Mutating an antibody Fv against a DRBM domain-containing protein

The target was a DRBM domain-containing protein from Polyporales: MTRYAVELNNYLQRQGQLHALHWGEEHIGPAGKKEWKVTCNINGEVKGVGISAQKGAAKDLAAKEAMANLGLTIG

The starting Fv, numbered sequentially along each chain, was: VH: EVQLVQSGAEVKKPGESLKISCKGSGYTFTDYWIGWVRQMPGKGLEWMGIINPYNSNTRYSPSFQGQVTISADKSITTAYLQWSSLKASDTAMYYCARDQFGGYMDYWGQGTLVTVSS VL: DIVMTQTPLSSPVTLGQPASISCRSSQSLNENSIFITLSWLQQRPGQPPRLLIYDVSKRASGVPDRFSGSGAGTDFTLKISRVEAEDVGVYYCMQGWELPRTFGGGTKVEIK

The predicted pose of the binder on its target:
Amino acid sequence: MTRYAVELNNYLQRQGQLHALHWGEEHIGPAGKKEWKVTCNINGEVKGVGISAQKGAAKDLAAKEAMANLGLTIG
Amino acid sequence: EVQLVQSGAEVKKPGESLKISCKGSGYTFTDYWIGWVRQMPGKGLEWMGIINPYNSNTRYSPSFQGQVTISADKSITTAYLQWSSLKASDTAMYYCARDQFGGYMDYWGQGTLVTVSS
Amino acid sequence: DIVMTQTPLSSPVTLGQPASISCRSSQSLNENSIFITLSWLQQRPGQPPRLLIYDVSKRASGVPDRFSGSGAGTDFTLKISRVEAEDVGVYYCMQGWELPRTFGGGTKVEIK
Repeated sequence: MTRYAVELNNYLQRQGQLHALHWGEEHIGPAGKKEWKVTCNINGEVKGVGISAQKGAAKDLAAKEAMANLGLTIG
Repeated sequence: EVQLVQSGAEVKKPGESLKISCKGSGYTFTDYWIGWVRQMPGKGLEWMGIINPYNSNTRYSPSFQGQVTISADKSITTAYLQWSSLKASDTAMYYCARDQFGGYMDYWGQGTLVTVSS
Repeated sequence: DIVMTQTPLSSPVTLGQPASISCRSSQSLNENSIFITLSWLQQRPGQPPRLLIYDVSKRASGVPDRFSGSGAGTDFTLKISRVEAEDVGVYYCMQGWELPRTFGGGTKVEIK
């Protein structure tokens, strides 16, 4: 199981930049069908967005997109 | 076009202060870190330190901690490298470079030659 | 600090022949991480450094495909498949795993 949010957190910690990372969390959609929208923010700018029924999964999707946008490519 | 333009060459005497600059353009300055690299004549590259211009968080190589000051003014998209008291051993070429959050330096300034001699 | 060790120090090469440069880190640059944070720089005579390769094997924009990078863990290689005159210069590896960033000592590629 890939833990993109954990990997991004650990990387930024090694770079001394963990404080640049912030998560936005929002429950969206109609009652009874709510999903989580998670945004990964670096230096106050959205770098990734994830949507899923599970908050953790949404967070990992946001982290994965943010890593790609930051040039942290999975080789 | 991403550019990093550094201030011009300096000829100084030991004990003098100096502040050299690195102006970024063609990108959102606060989205990337700026690193400083020393190259002594005929020698390799030495990483000096880095600044996140968004929040001014600064980290130094242990070899340079307390020897120089790195700063940035995001309102004019400029990073600085500064000595309070130059030594002859500070004679070198100094580069700034854009440090990606991804851990690589993708654009480099042209360099600033600093010569410190009696 | 992570020590980066490059070999060889100098690589004289006949035009059109391959060159291979080794870089070894004092600790793993991908210790169970999904990131591999190793890059290669080229410094032509009288010029600033230029990014060649990032993330071990990805060529920077405008870098010819005769340059290739490989490796994992502590052992990394830059290869030039057919050396051209414009490839003369010094090549450095750099680790981006942690701060401080550290460079290898450099490898001079020259035409013999």

All structures and outcomes here came from computation, and none was measured.

Round 1 introduced heavy-chain Q100->T in CDR-H3, where glutamine grazed target L70. In simulations, the variant was predicted to bind about as favorably as its parent, the starting Fv, which was retained. Threonine only brushed target Y11, suggesting that one marginal contact had replaced another.

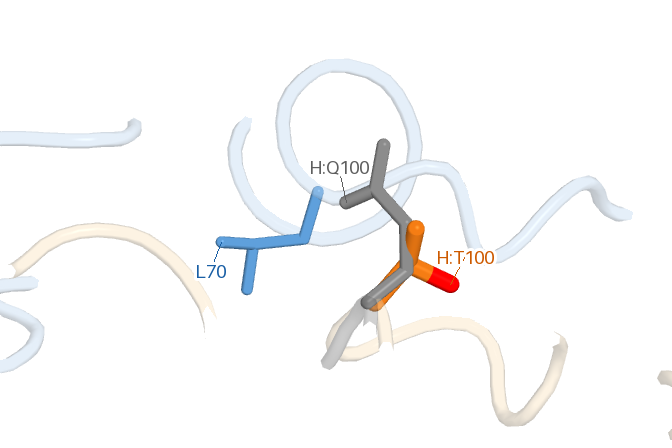
Heavy-chain Q100->T near target L70, with the old side chain gray, the new one orange and the target blue. In every panel, a dashed line is a polar contact in that particular model; some don't hold up in repeat predictions, and the text doesn't count them.

Round 2 made light-chain F35->L in CDR-L1, where phenylalanine lay against target E7, Y11, M67 and L72. Predicted binding surpassed that of the parent, and the mutation was kept. Leucine held all those contacts except E7, while light-chain I34 gained a backbone hydrogen bond with target G75. The smaller side chain may have let the target's tail settle closer.

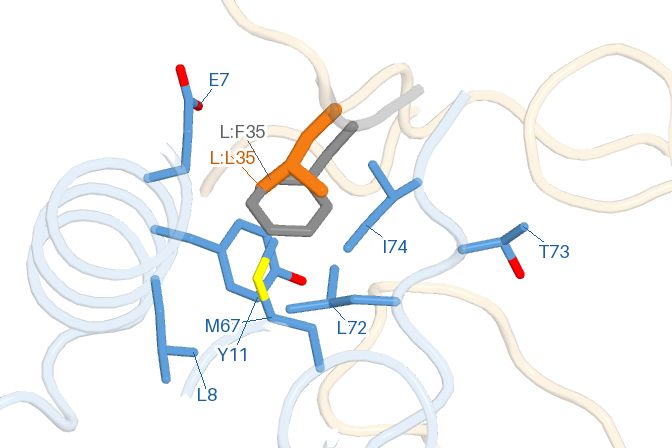
Light-chain F35->L among target E7, Y11, M67 and L72.

Round 3 tested heavy-chain D31->K in CDR-H1, where aspartate sat near target E45 and formed a salt bridge with target K47. The variant was predicted to bind worse and was dropped. Lysine rested against E45 without bridging to it and faced the like charge of K47, apparently a poor exchange.

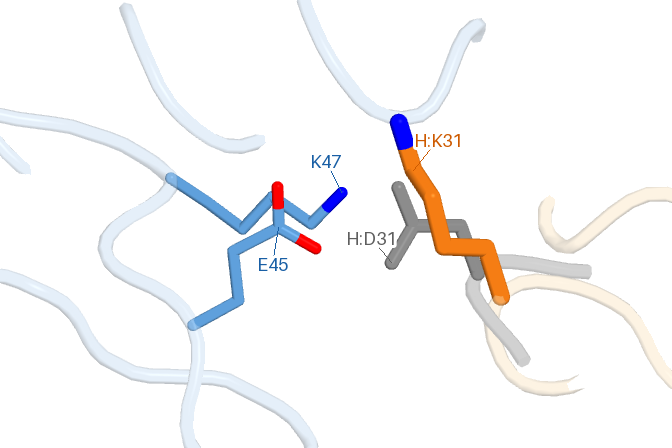
Heavy-chain D31->K near target E45 and K47.

Round 4 combined light-chain L35->N + W97->V + R101->D. Leucine had contacted target Y11, M67 and L72. In CDR-L3, the W97 backbone had hydrogen-bonded to target R14 and Q15, and R101 to Q15. Following these mutations, the Fv was expected to bind far less tightly, so the parent stayed. No reliable pose emerged, and no single mutation could be blamed.

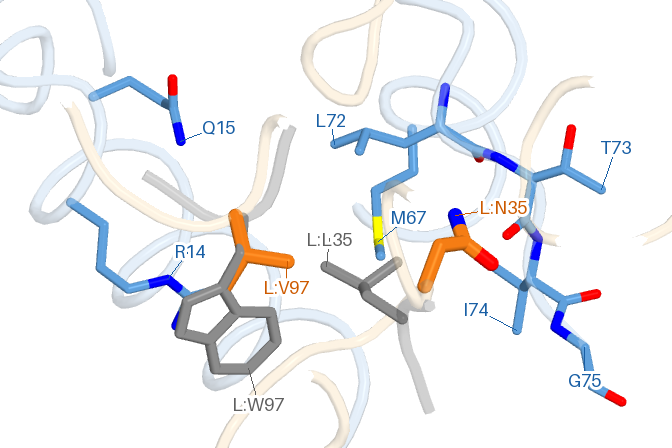
Light-chain L35->N + W97->V laid onto the parent's pose, near target R14, Q15, M67 and L72.

Round 5 made heavy-chain Y54->E in CDR-H2, where tyrosine leaned on target N43 and hydrogen-bonded to its backbone. Checked in silico, it looked like a downgrade and was discarded. Glutamate could not be placed with confidence, though losing the aromatic ring was a plausible cost.

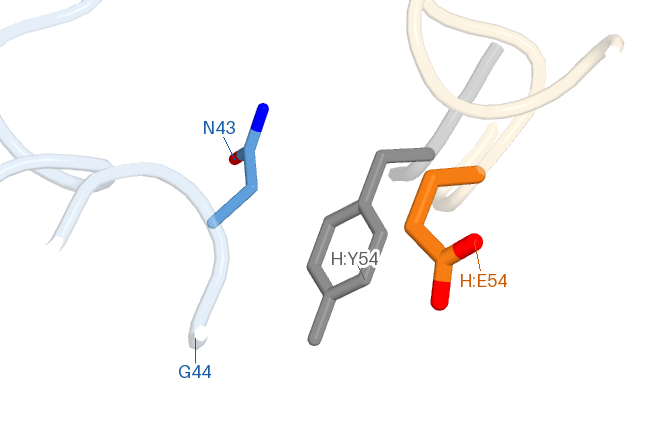
Heavy-chain Y54->E near target N43 and G44.

Round 6 examined heavy-chain Q100->T on the current parent, whose glutamine skimmed target L70 and G71. Computed binding was diminished, and glutamine stayed. Threonine made no lasting contact, but so small a change did not readily explain the difference from round 1.

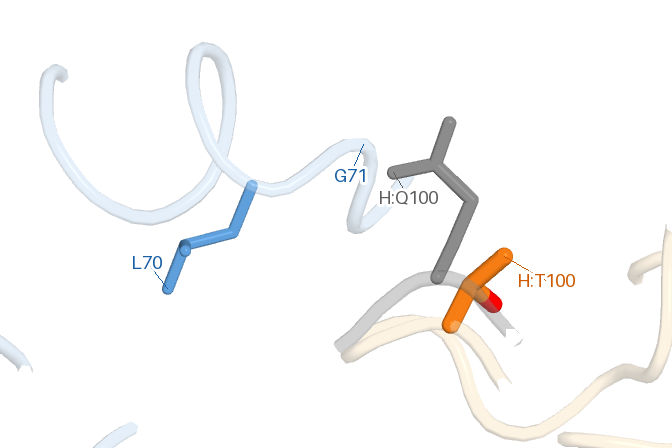
Heavy-chain Q100->T near target L70 and G71.

Round 7 tried heavy-chain F101->I in CDR-H3, where the ring nestled against target L12, I42 and L70. In simulations, the variant was predicted to bind less favorably, and it was set aside. Isoleucine preserved a backbone hydrogen bond to target Y11 but packed only against L70, probably lacking the reach to span this hydrophobic patch.

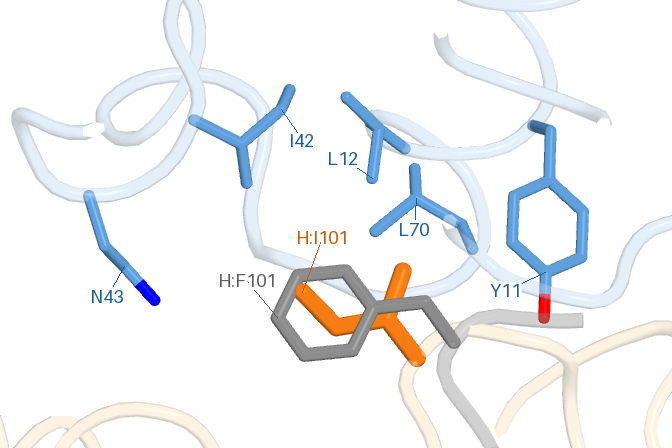
Heavy-chain F101->I among target Y11, L12, I42 and L70.

Round 8 joined heavy-chain D31->K + W33->I + Q100->T. Aspartate had paired with target K47, the CDR-H1 tryptophan had covered target Q15 and Q17, and glutamine had grazed target L70 and G71. Predicted binding far surpassed that of the parent, and all three were carried forward. Lysine now formed a salt bridge with target E45, isoleucine touched only Q17, and threonine remained peripheral. Heavy-chain F101 also reached target Q17 and A20. Removing bulk may have let the loops reseat, although this round could not divide the credit.

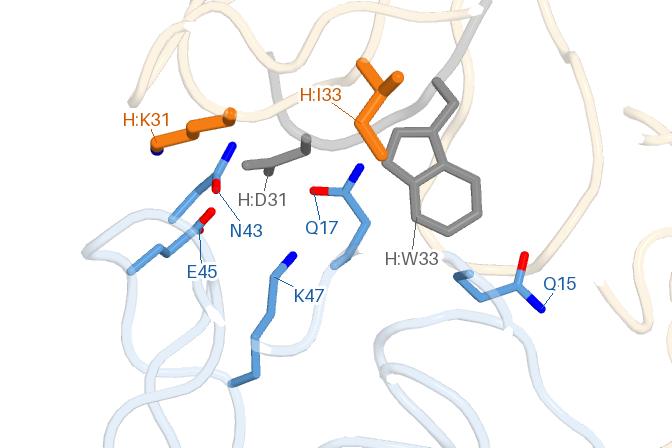
Heavy-chain D31->K + W33->I near target Q15, Q17, E45 and K47.

Round 9 made heavy-chain Y54->A, where the ring now lay over target N43 and G44. The variant was predicted to bind worse, so tyrosine stayed. Alanine scarcely reached N43, suggesting that this target loop needed a broad surface to rest on.

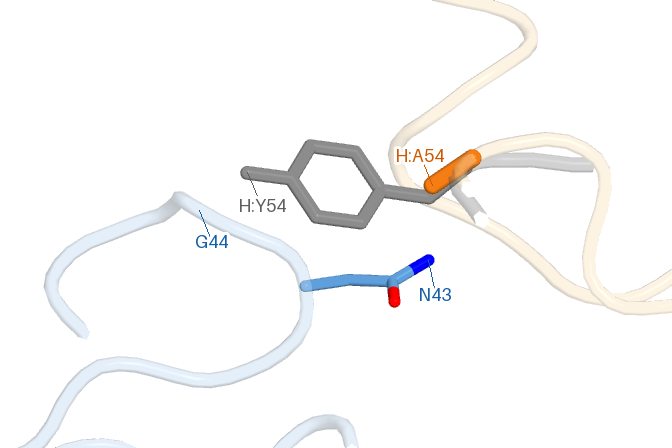
Heavy-chain Y54->A near target N43 and G44.

Round 10 tested light-chain L35->N alone, replacing the leucine against target Y11, M67 and L72. Following this mutation, the Fv was expected to bind more tightly, and it became the parent. Asparagine still touched L72 and hydrogen-bonded to the backbone of target G71 and T73, while light-chain I34 picked up target Y11. A small amide apparently suited the exposed backbone of the target's tail better than a hydrophobic group did.

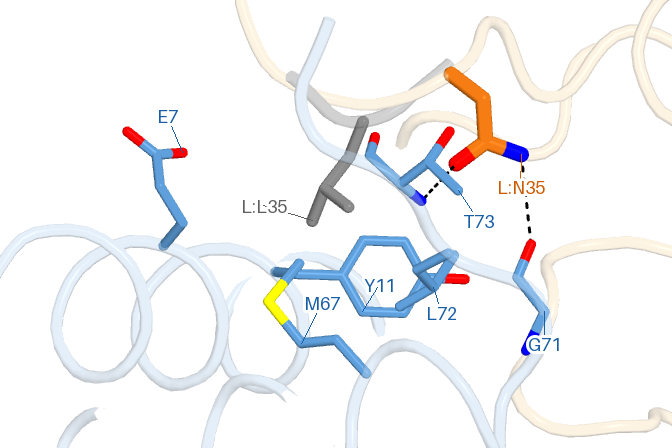
Light-chain L35->N near target Y11, G71, L72 and T73.

Round 11 introduced heavy-chain G102->L in CDR-H3, where glycine lightly touched target Y11 and L70. In silico it looked like a step down, and glycine was retained. Leucine met target L70 and L72, but heavy-chain F101 lost L70 and heavy-chain G103 lost its backbone hydrogen bond to Y11. The added bulk probably displaced its neighbors.

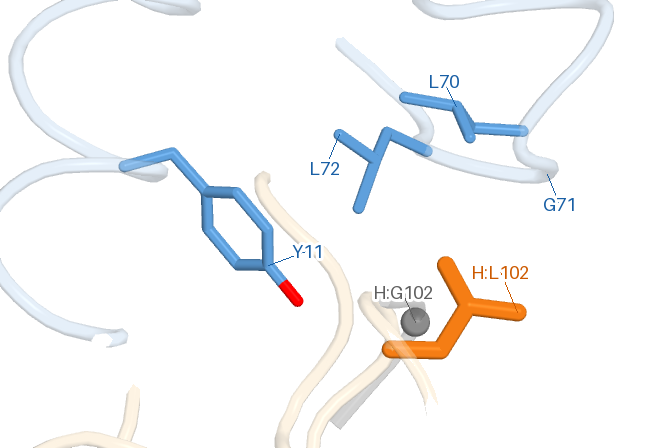
Heavy-chain G102->L near target Y11, L70 and L72.

Round 12 examined heavy-chain Y54->A + heavy-chain G103->R + light-chain N35->F. Tyrosine had covered target N43 and G44, glycine had bonded to target Y11, and asparagine to target G71 and T73. Modelled binding was diminished, and the parent stood. Arginine added hydrogen bonds to the backbone of target L70 and G71, but alanine lost G44 and phenylalanine traded the tail bonds for packing. Together, the losses seemed to outweigh the gains.

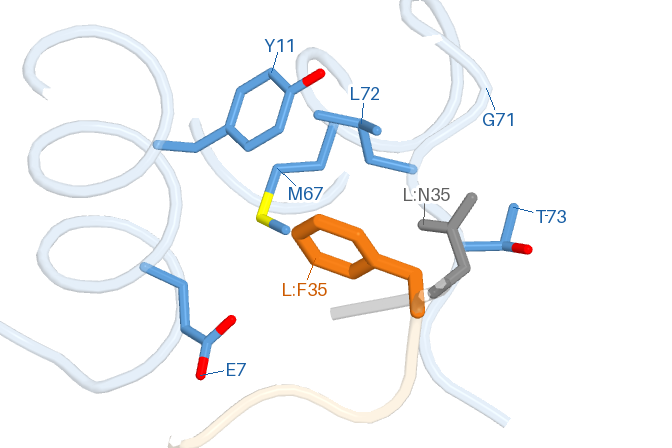
Light-chain N35->F near target Y11, M67, G71 and T73.

Round 13 made heavy-chain I33->W, where isoleucine rested on target Q17. In simulations, the variant was predicted to bind far less favorably, and it was rejected. Tryptophan touched both target Q15 and Q17, while heavy-chain F101 lost Q17, perhaps through crowding. This isolated reversal suggested that isoleucine had contributed substantially in round 8.

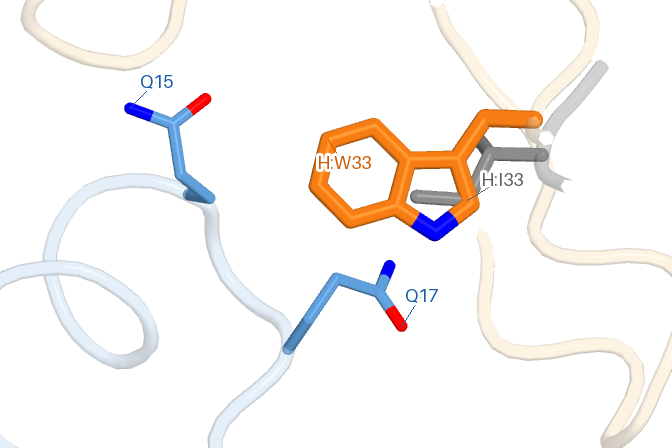
Heavy-chain I33->W near target Q15 and Q17.

Round 14 combined heavy-chain I33->W + heavy-chain Y54->A + light-chain N35->F, at residues contacting target Q17, the N43 loop and the tail, respectively. Predicted binding trailed far behind that of the parent, which was kept. Both new rings made broader contact, but the bonds to the tail vanished and alanine hardly met N43. Each change ran against a preference seen earlier.

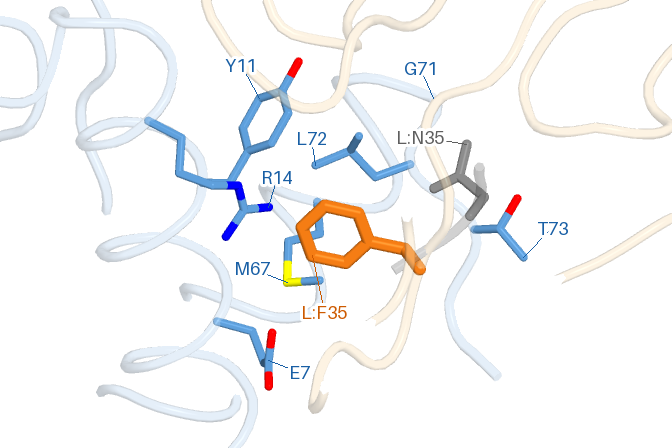
Light-chain N35->F among target E7, Y11, M67, L72 and T73.

Round 15 tried light-chain R101->Y, where arginine hydrogen-bonded to target Q15. The variant was predicted to bind far worse and was dropped. No dependable pose was available to explain this, but both variants lacking this arginine had fared similarly, suggesting that it anchored the Fv.

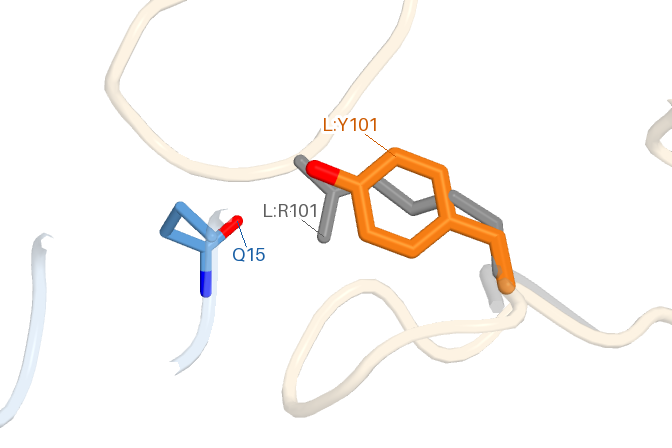
Light-chain R101->Y laid onto the parent's pose, near target Q15.

Round 16 made light-chain W97->Y, where tryptophan lay against target R14 and its backbone bonded to target R14 and Q15. Following this mutation, the Fv was expected to bind about as tightly, and the parent stayed. Tyrosine reproduced those contacts, probably because either ring could cover R14 without disturbing the backbone.

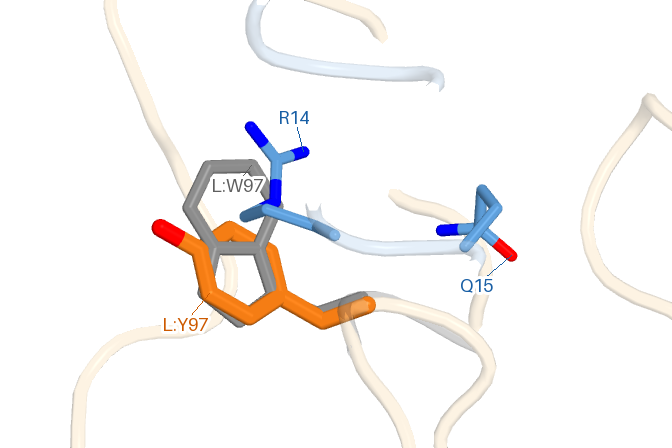
Light-chain W97->Y near target R14 and Q15.

Round 17 joined heavy-chain I50->R + heavy-chain N55->L + light-chain D55->E, in CDR-H2 and CDR-L2. Isoleucine had only brushed target Q15 and Q17, asparagine target H19 and A20, and aspartate target G71. Checked in silico, the set looked like a downgrade and was discarded. Arginine hydrogen-bonded to the backbone of target Q15 and G16, leucine settled against H19 and A20, and glutamate stayed marginal. Heavy-chain R59 lost target G16, but the contacts gave no clear explanation.

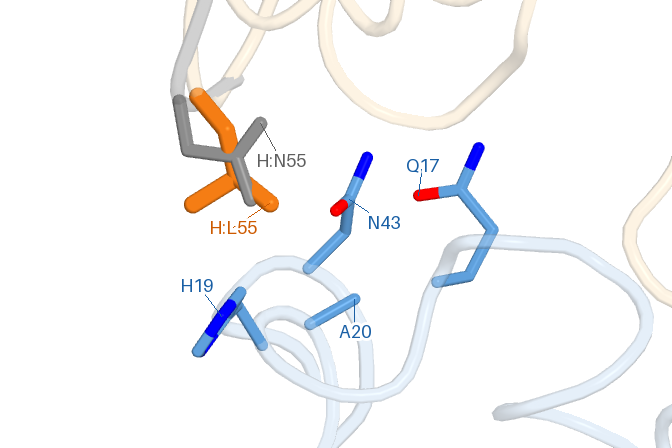
Heavy-chain N55->L near target Q17, H19, A20 and N43.

The best design was that of round 10, predicted to bind far better than the start. It carried heavy-chain D31->K + W33->I + Q100->T and light-chain F35->N.

Its sequence was: VH: EVQLVQSGAEVKKPGESLKISCKGSGYTFTKYIIGWVRQMPGKGLEWMGIINPYNSNTRYSPSFQGQVTISADKSITTAYLQWSSLKASDTAMYYCARDTFGGYMDYWGQGTLVTVSS VL: DIVMTQTPLSSPVTLGQPASISCRSSQSLNENSINITLSWLQQRPGQPPRLLIYDVSKRASGVPDRFSGSGAGTDFTLKISRVEAEDVGVYYCMQGWELPRTFGGGTKVEIK

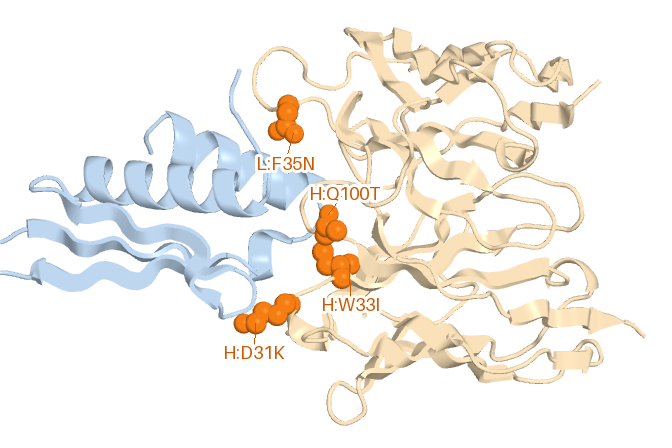
The final complex, with the target pale blue, the binder pale orange and side chains differing from the start as orange spheres.

On the heavy chain, the predictions favored isoleucine over bulky tryptophan at 33, against target Q17. They also favored aromatic rings at 54, over target N43 and G44, and at 101, against target I42 and L70, with glycine at 102 leaving the loop room. Lysine at 31 could pair with target E45, but it was unfavorable alone, and neither it nor threonine at 100 showed an independent benefit.

On the light chain, they favored asparagine at 35 to hydrogen-bond with the backbone of the target's tail, beside a hydrophobic I34 covering target Y11 and M67. Arginine was preferred at 101, facing target Q15, while either tryptophan or tyrosine served at 97. The changes to avoid were replacing that arginine, trimming the two heavy-chain rings, and adding bulk at heavy-chain 33 or 102 or light-chain 35, even where a larger side chain touched more of the target.